# Shaping a minibinder against Dicer homolog 3

Our target is endoribonuclease Dicer homolog 3 from Pentapetalae, a group of flowering plants; the sequence may represent just one domain.

The target: MKKGGPRSALYDLCKKVQWPMPTFDTTETKSRNAIEFGEGPQKRKGFDSHVSKIILKMLSFGVVECEGEARADKKTSYDSAGLVMLQKWGQVIIGGSILEA

Our starting design, a helical minibinder of 65 residues: SNMSYVERAERLDRLLDEAQREGDPELIQKVVDNVFRIVDEAMKSGREYARVLRIAQRIIRKVLN

Here is the predicted structure of the unmutated complex.
């Protein structure tokens, strides 16, 4: 699997501390009419809306869940959920390396 | 007695150093668990968040190399 995107830093942390890898719970909703996803000229259309929840099980502390935005396919819904989790925890996980540039 | 968020985070940083020195992966797990807990508590309370976050980033950087 190619490294990239916001989810890879989260997966690296899970590996290092031997947490279970995050899992996803995706809800698919079908529409009779085309649904638009995104904004501007890069809008996508589709008939299936995918909303994913990313689930991280911390052993002693509990379960952390974050729900992403609706997306046209499962893969992008996973990325959306992962981004929401990293928006909450990203400054901890990434350490602000972008701001130091 | 009642420790501040910063004091708890600094104690976790010292505990991480010990856990890494001794090669204790279960203790490293518990330290990281508690780092996220303390960051969450400081964020919700609005107290000491910037300092706690800085300490937490140091801890996680050590874990990730």
């Amino acid at each position: 699997m190619k490294k990239g995107g916001p989810r890879s830093a989260l997966y690296d942390l899970c590996k290092k501390v031997q947490w279970p890898m995050p899992t996803f719970d995706t809800t698919e909703t079908k529409s009779r009419n085309a649904i638009e996803f995104g904004e501007g000229p890069q809008k996508r259309k589709g008939f299936d809306s995918h909303v994913s929840k990313i689930i991280l099980k911390m052993l002693s502390f509990g379960v952390v869940e974050c729900e992403g935005e609706a997306r046209a396919d499962k893969k992008t819904s996973y990325d959306s959920a992962g981004l929401v989790m990293l928006q909450k925890w990203g400054q901890v996980i990434i350490g602000g390396s972008i701001l130091e540039a | 007695s009642n420790m501040s968020y910063v004091e708890r985070a600094e104690r976790l940083d010292r505990l991480l150093d010990e856990a890494q020195r001794e090669g204790d992966p279960e203790l490293i797990q518990k330290v990281v668990d508690n780092v996220f807990r303390i960051v969450d508590e400081a964020m919700k309370s609005g107290r000491e968040y910037a300092r706690v976050l800085r300490i937490a980033q140091r801890i996680i950087r050590k874990v990730l190399n």

The site draws on a helical stretch of the target around Leu13 and Val17, a loop holding Gln18 and Trp19, the strand and loop residues from Met58 to Phe61, and a second helical stretch from Lys88 to Ile94, followed by Gly95.

Every structure and outcome here is a computer prediction of binding, not a measurement. In each trial we make one or more swaps in the best design so far, beginning with a design that the model cannot place confidently on the target.

## Trial 1: I28L

I28L is predicted to leave the binder holding the target about as tightly as before. This swap in the binder's second helix moves a branch along a hydrophobic side chain without changing its size. Neither version settles into a reliable pose, and we keep the starting design.

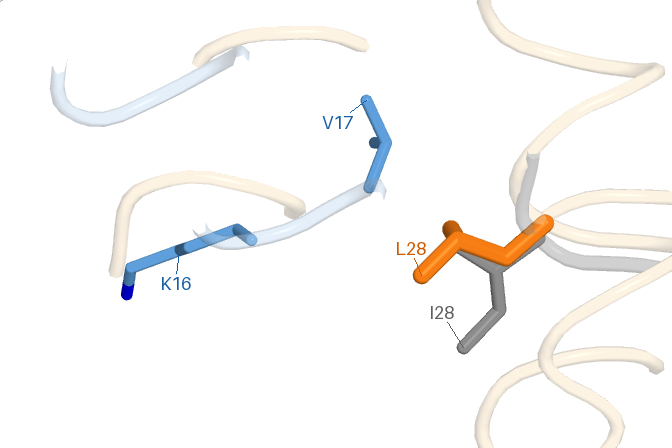
I28L near the target's Lys16 and Val17, with the old side chain gray, the new one orange and target residues blue. These views use one predicted model apiece and draw its polar contacts as dashes; some don't hold up in repeat predictions, and the text doesn't count them.

## Trial 2: A56L/V63I

With A56L/V63I, the predicted interaction is undermined. Both swaps add hydrophobic bulk to the binder's third helix. The placement remains uncertain, so we have no contacts to explain the loss and cannot assign it to either swap.

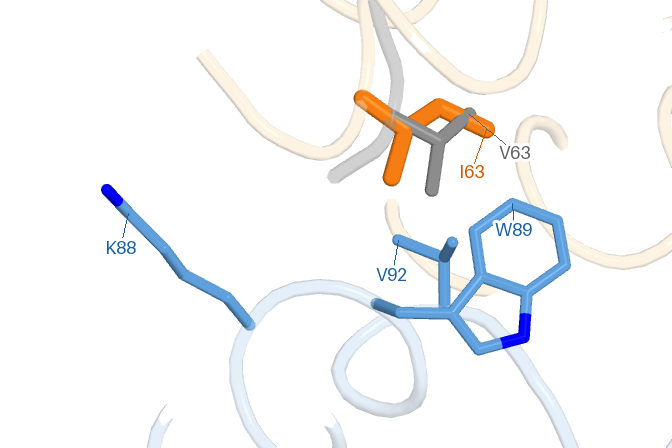
V63I with the target's Lys88, Trp89 and Val92, the old binder laid onto the new pose.

## Trial 3: D33I/Q57L

Here is the binder carrying D33I/Q57L, which is expected to underperform the best design so far. An acid in its second helix and an amide in its third both become hydrophobic, giving up their ability to form side-chain hydrogen bonds. No dependable pose emerges to tell us whether that is the reason.

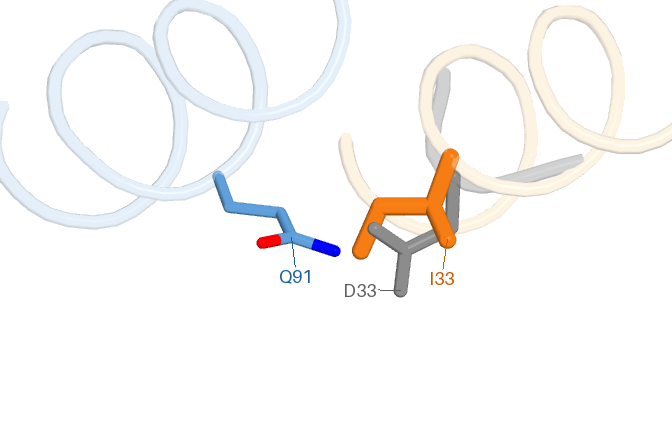
D33I with the target's Gln91, the old binder laid onto the new pose.

## Trial 4: I38T

The computed verdict on I38T is essentially unchanged binding. Threonine keeps isoleucine's branched shape at this second-helix position but is smaller and more polar. The binder still has no settled place on the target, and we leave the swap behind.

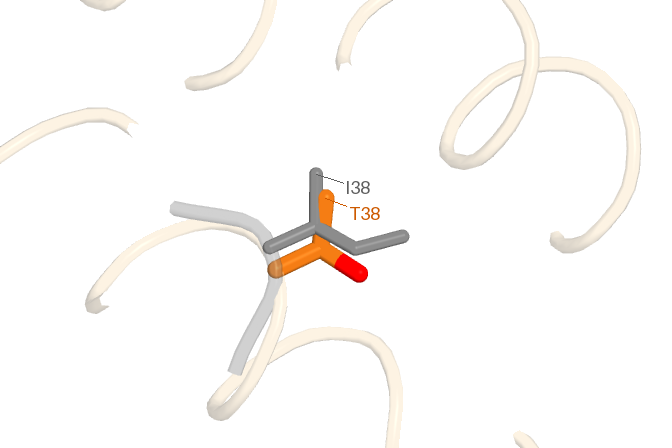
I38T, with no target residue close enough to be drawn.

## Trial 5: Q29Y/V32Y

Q29Y/V32Y, compared with the best design so far, is predicted to reduce affinity. It puts large aromatic rings about a turn apart on the binder's second helix. Such rings can anchor an interface where there is room for them, but no trustworthy pose appears here, and we cannot separate their effects.

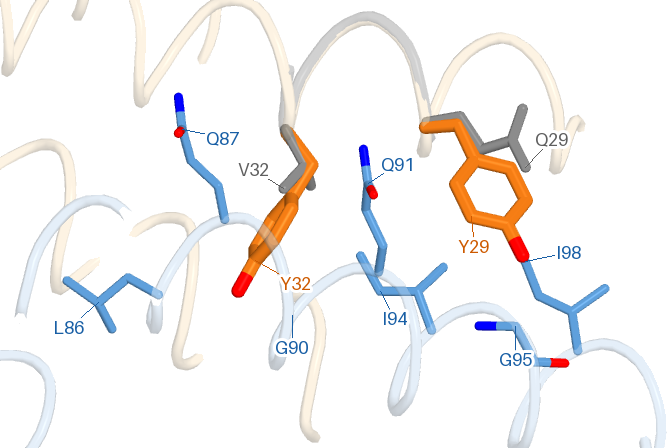
Q29Y/V32Y with target residues including Gln87, Gln91 and Ile94, the old binder laid onto the new pose.

## Trial 6: I28V/R37Y

Under I28V/R37Y, the modelled interaction is largely unaffected. Along the binder's second helix, one hydrophobic side chain shrinks and a positive charge gives way to an aromatic ring. The docking remains unresolved, and we keep neither swap.

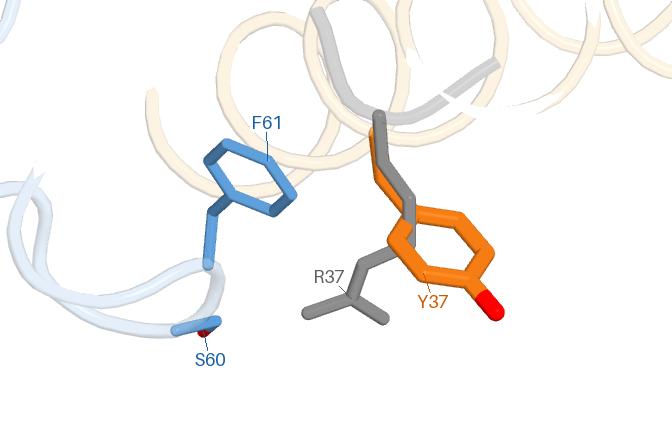
R37Y near the target's Ser60 and Phe61.

## Trial 7: Q57R

Q57R probably leaves the binder about where it was in predicted affinity. Arginine brings greater reach and a positive charge to the third helix, but the model still finds no convincing placement. The starting sequence remains the best design so far.

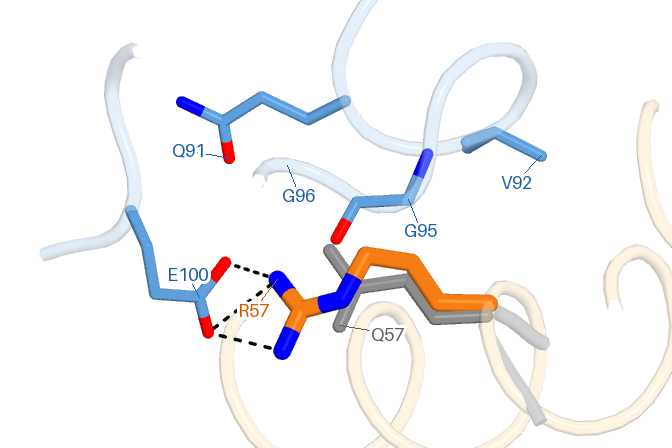
Q57R near the target's Gln91, Val92, Gly95, Gly96 and Glu100.

## Trial 8: M43R

With M43R, the predicted interaction is reinforced, and we now have a pose we can read. Where methionine offered a nonpolar chain, Arg43 in the binder's second helix forms a hydrogen bond to the backbone of the target's Lys88.

Notice that this brings positive charges close together. We can infer that the bond, together with the pose it accompanies, outweighs the repulsion. We carry M43R forward.

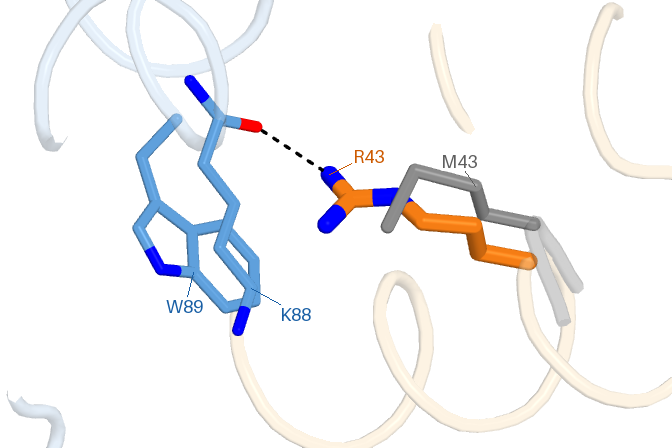
M43R beside the target's Lys88 and Trp89.

## Trial 9: R43T

Now take the binder carrying R43T, which is expected to bind less well than the best design so far. Arginine's bond to the target's Lys88 backbone is gone, and the pose becomes uncertain again. Methionine is long but a poor hydrogen-bond partner, while threonine can donate a bond but is short, which suggests that this position needs both reach and a donor. Arg43 stays.

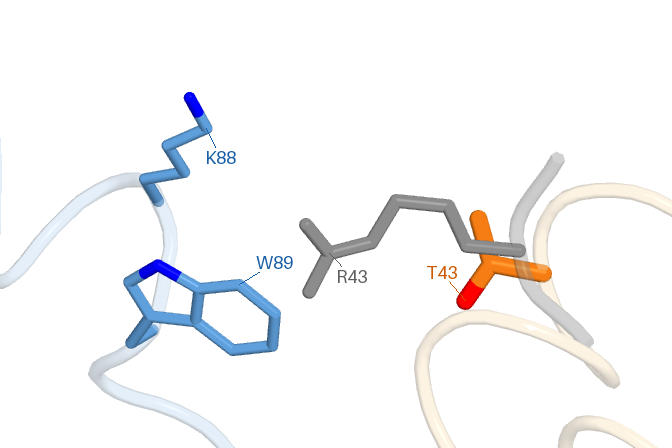
R43T beside the target's Lys88 and Trp89.

## Trial 10: D40F

The computed verdict on D40F is reduced binding. Asp40, in the binder's second helix, rests against the target's Trp89. A phenylalanine might seem a natural partner for that ring, yet the model loses confidence in the pose. The larger side chain may not fit, or the acid may help balance nearby Arg43. We keep aspartate.

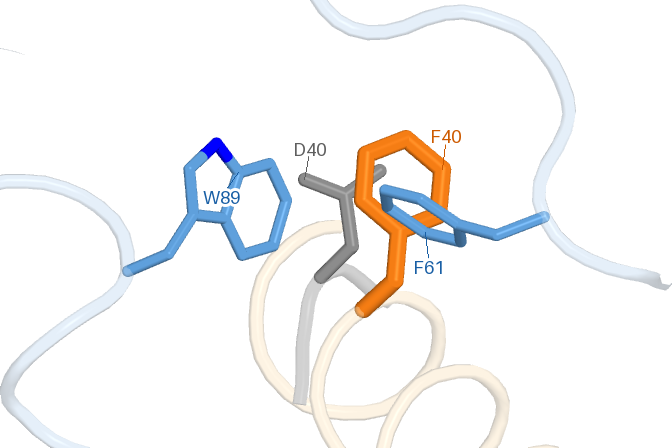
D40F with the target's Phe61 and Trp89.

## Trial 11: R37Q

R37Q, compared with the best design so far, is predicted to preserve affinity. Arg37, in the binder's second helix, has no lasting contact with the target at this stage. Glutamine there leans against the target's Phe61, and the binder's Asp40 now touches that ring too. Extra contacts need not bring a predicted gain, and we retain arginine.

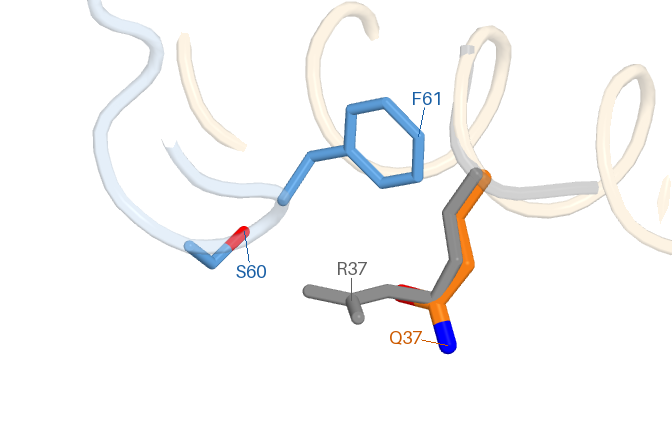
R37Q beside the target's Ser60 and Phe61.

## Trial 12: Q29Y

Under Q29Y, the modelled interaction is strongly disfavoured. Gln29, in the binder's second helix, hydrogen-bonds to the backbone of the target's Val17 and Gln18 while nestling against Val17, Trp19 and Leu59. With tyrosine, no reliable pose survives. A bulky, rigid ring probably cannot put its hydroxyl where the slender glutamine puts its amide.

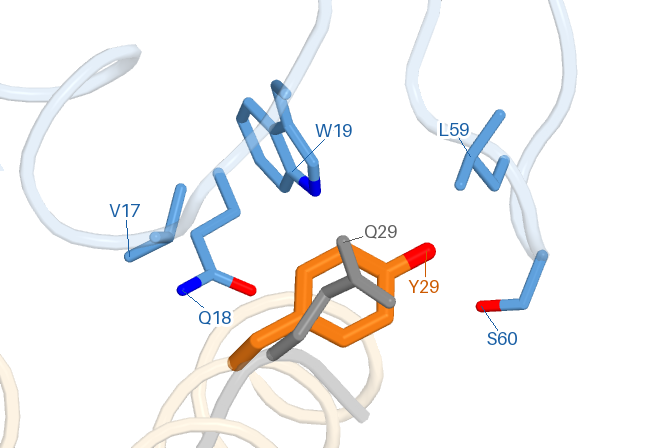
Q29Y among the target's Val17, Gln18, Trp19, Leu59 and Ser60.

## Trial 13: Q29E

Q29E is predicted to leave the binder holding the target less tightly. Glutamate has almost the same shape as glutamine, yet the placement again becomes doubtful. It carries a negative charge and lacks the amide's hydrogen-bond donor, so a likely explanation is that the target's backbone at Val17 and Gln18 presents carbonyl oxygens that need a donor.

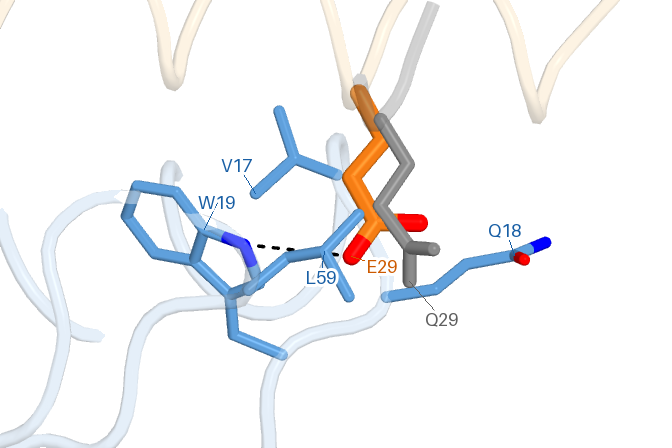
Q29E among the target's Val17, Gln18, Trp19 and Leu59.

## Trial 14: Q29I

With Q29I, the predicted interaction is severely undermined. Isoleucine could in principle suit the target's hydrophobic Val17, Trp19 and Leu59, but it cannot replace glutamine's bonds to the backbone, and the binder loses its defined pose. Together, these swaps suggest that both shape and hydrogen bonding matter here. Gln29 stays.

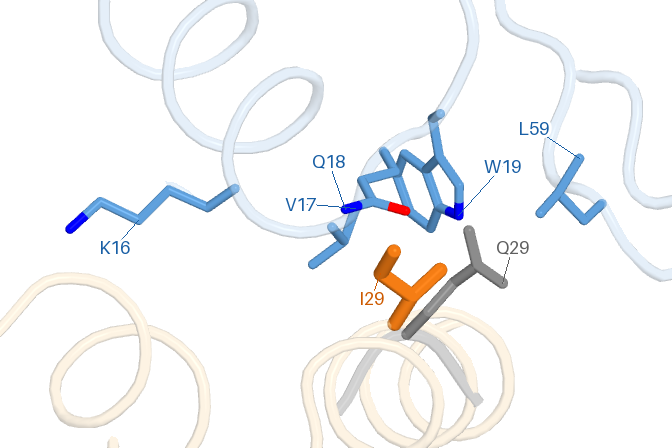
Q29I with the target's Lys16, Val17, Gln18, Trp19 and Leu59, the variant laid onto the earlier design's pose.

## Trial 15: D33T

Next is the binder carrying D33T, which is expected to outperform the best design so far. Asp33, in the second helix, only grazes the target's Trp19, Met58, Leu59 and Ser60. Threonine forms a hydrogen bond to Trp19 and sits against Phe61. A small, uncharged side chain with both a hydroxyl and a methyl plausibly suits this largely hydrophobic patch better than an acid does.

Other binder residues respond: Arg37 bonds to the target's Ser60 backbone, Arg37 and Asp40 both meet Phe61, and Ile60 loses contact with Val92. We carry D33T forward alongside M43R.

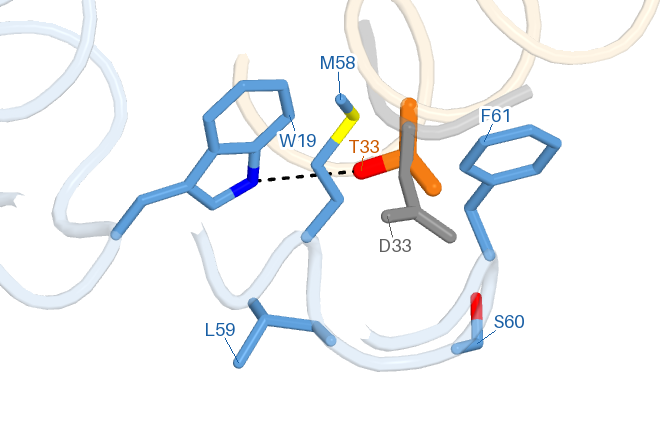
D33T among the target's Trp19, Met58, Leu59, Ser60 and Phe61.

## Trial 16: A56M

The computed verdict on A56M is greatly reduced binding. Ala56, in the binder's third helix, just brushes the target's Val92, and with methionine the pose is no longer dependable. A light contact need not mean there is space to fill. Crowding is a plausible cause, consistent with the loss when leucine occupied this position in A56L/V63I. We keep alanine.

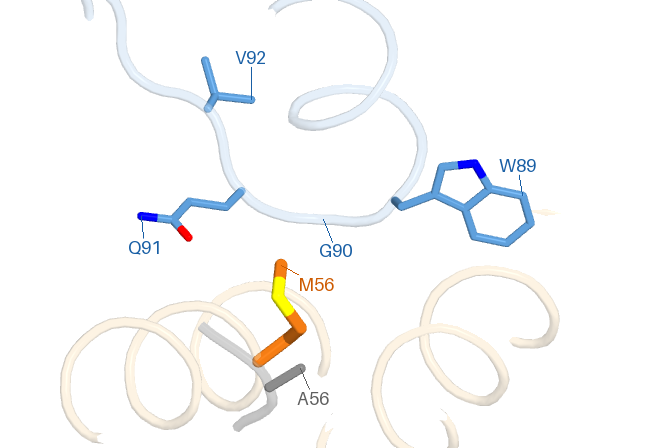
A56M near the target's Trp89, Gly90, Gln91 and Val92.

## Trial 17: Q29A/Q57V

Q29A/Q57V, compared with the best design so far, is predicted to reduce affinity sharply. The binder's Gln29 had been bonding to the backbone of the target's Val17 and Gln18 and touching Leu59. Its Gln57 had been bonding to the Gln91 backbone and lying against Gln91 and Gly95.

Neither replacement side chain can form hydrogen bonds, and the pose becomes uncertain. The earlier swaps make position 29 a suspect, but we cannot divide the loss between the two.

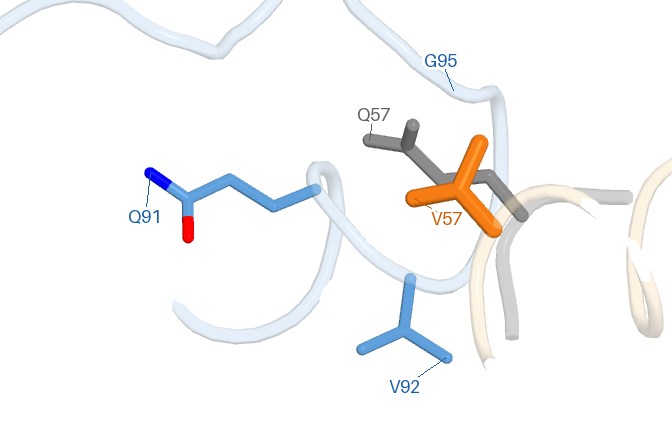
Q57V beside the target's Gln91, Val92 and Gly95.

## Trial 18: R8I

Under R8I, the modelled interaction is strongly disfavoured. Position 8 lies in the binder's first helix, and neither arginine nor isoleucine has a steady contact with the target. Elsewhere, the binder's Val63 loses contact with the target's Lys16, while the backbone of its Leu64 gains a hydrogen bond to that lysine. These small shifts do not explain so large a loss; an effect on the binder's own fold is possible. Arg8 stays.

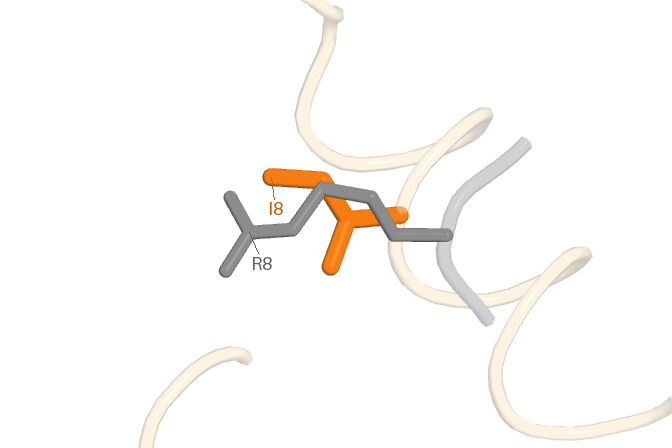
R8I, with no target residue near enough to be drawn.

## Trial 19: Q20L/Q57H

Q20L/Q57H is predicted to leave the binder holding the target much more tightly. Position 20, in the first helix, makes no sustained target contact as either glutamine or leucine. In the third helix, Gln57 bonded to the backbone of the target's Gln91; His57 bonds to the Val92 backbone instead, keeps the contact with Gly95 and adds one with Ile94. Histidine combines a hydrogen-bonding group with a flat ring, which may suit this helix end.

Meanwhile, the binder's Arg43 settles against the target's Lys88, its Asp40 leaves Trp89, and its Leu53 leaves Val92. His57 offers the more visible explanation, but Leu20 could act through the fold, and neither swap is tested alone. We keep both.

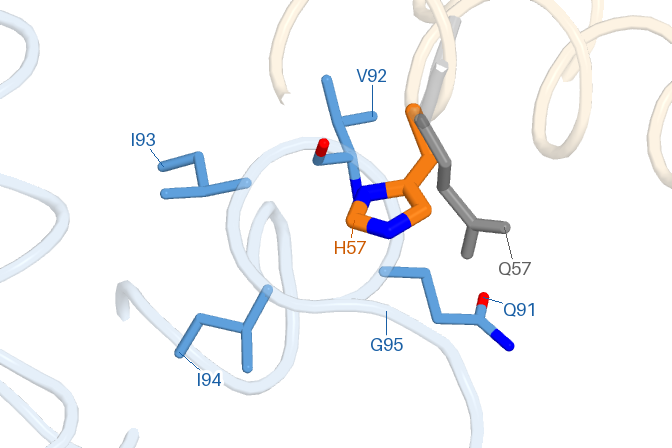
Q57H among the target's Gln91, Val92, Ile93, Ile94 and Gly95.

## What this target wants from a binder

The best design overall carries Q20L/D33T/M43R/Q57H. It has a confidently modelled interface and is predicted to bind far better than the start.

Its sequence: SNMSYVERAERLDRLLDEALREGDPELIQKVVTNVFRIVDEARKSGREYARVLRIAHRIIRKVLN

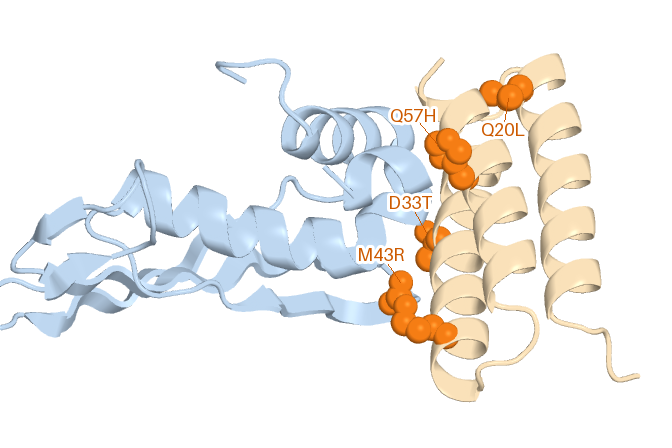
The whole final complex, with the target pale blue, the binder pale orange and the side chains that differ from the start as orange spheres.

The predictions favour a hydrophobic centre, supplied mainly by the binder's second helix. Its Phe36 lies against the target's Leu13, Trp19, Met58, Trp89, Val92 and Ile93. On either side, the binder's Val32 meets Val17 and Trp19, and its Val39 meets Trp89 and Val92. From the third helix, Leu53 touches the target's Gln91, Ile60 touches Leu13, and Leu64 touches Asp12 and Leu13. These roles come from the final model, since none of these positions is swapped alone.

Around that centre, the predictions favour side chains that hydrogen-bond to the target, especially to its backbone. They call for glutamine at binder position 29, reaching Val17 and Gln18, and a long donor such as arginine at 43, reaching Lys88. Small, neutral threonine suits position 33, beside Trp19 and Phe61. Histidine at 57, reaching Val92, is favoured in combination with Leu20. Position 37 appears more tolerant, although its arginine ends up bonding to the target's Ser60.

The predictions argue against replacing the binder's Gln29, shortening Arg43 to threonine, adding bulk at Ala56 or Asp40, and putting isoleucine at position 8, even though that position makes no steady contact with the target.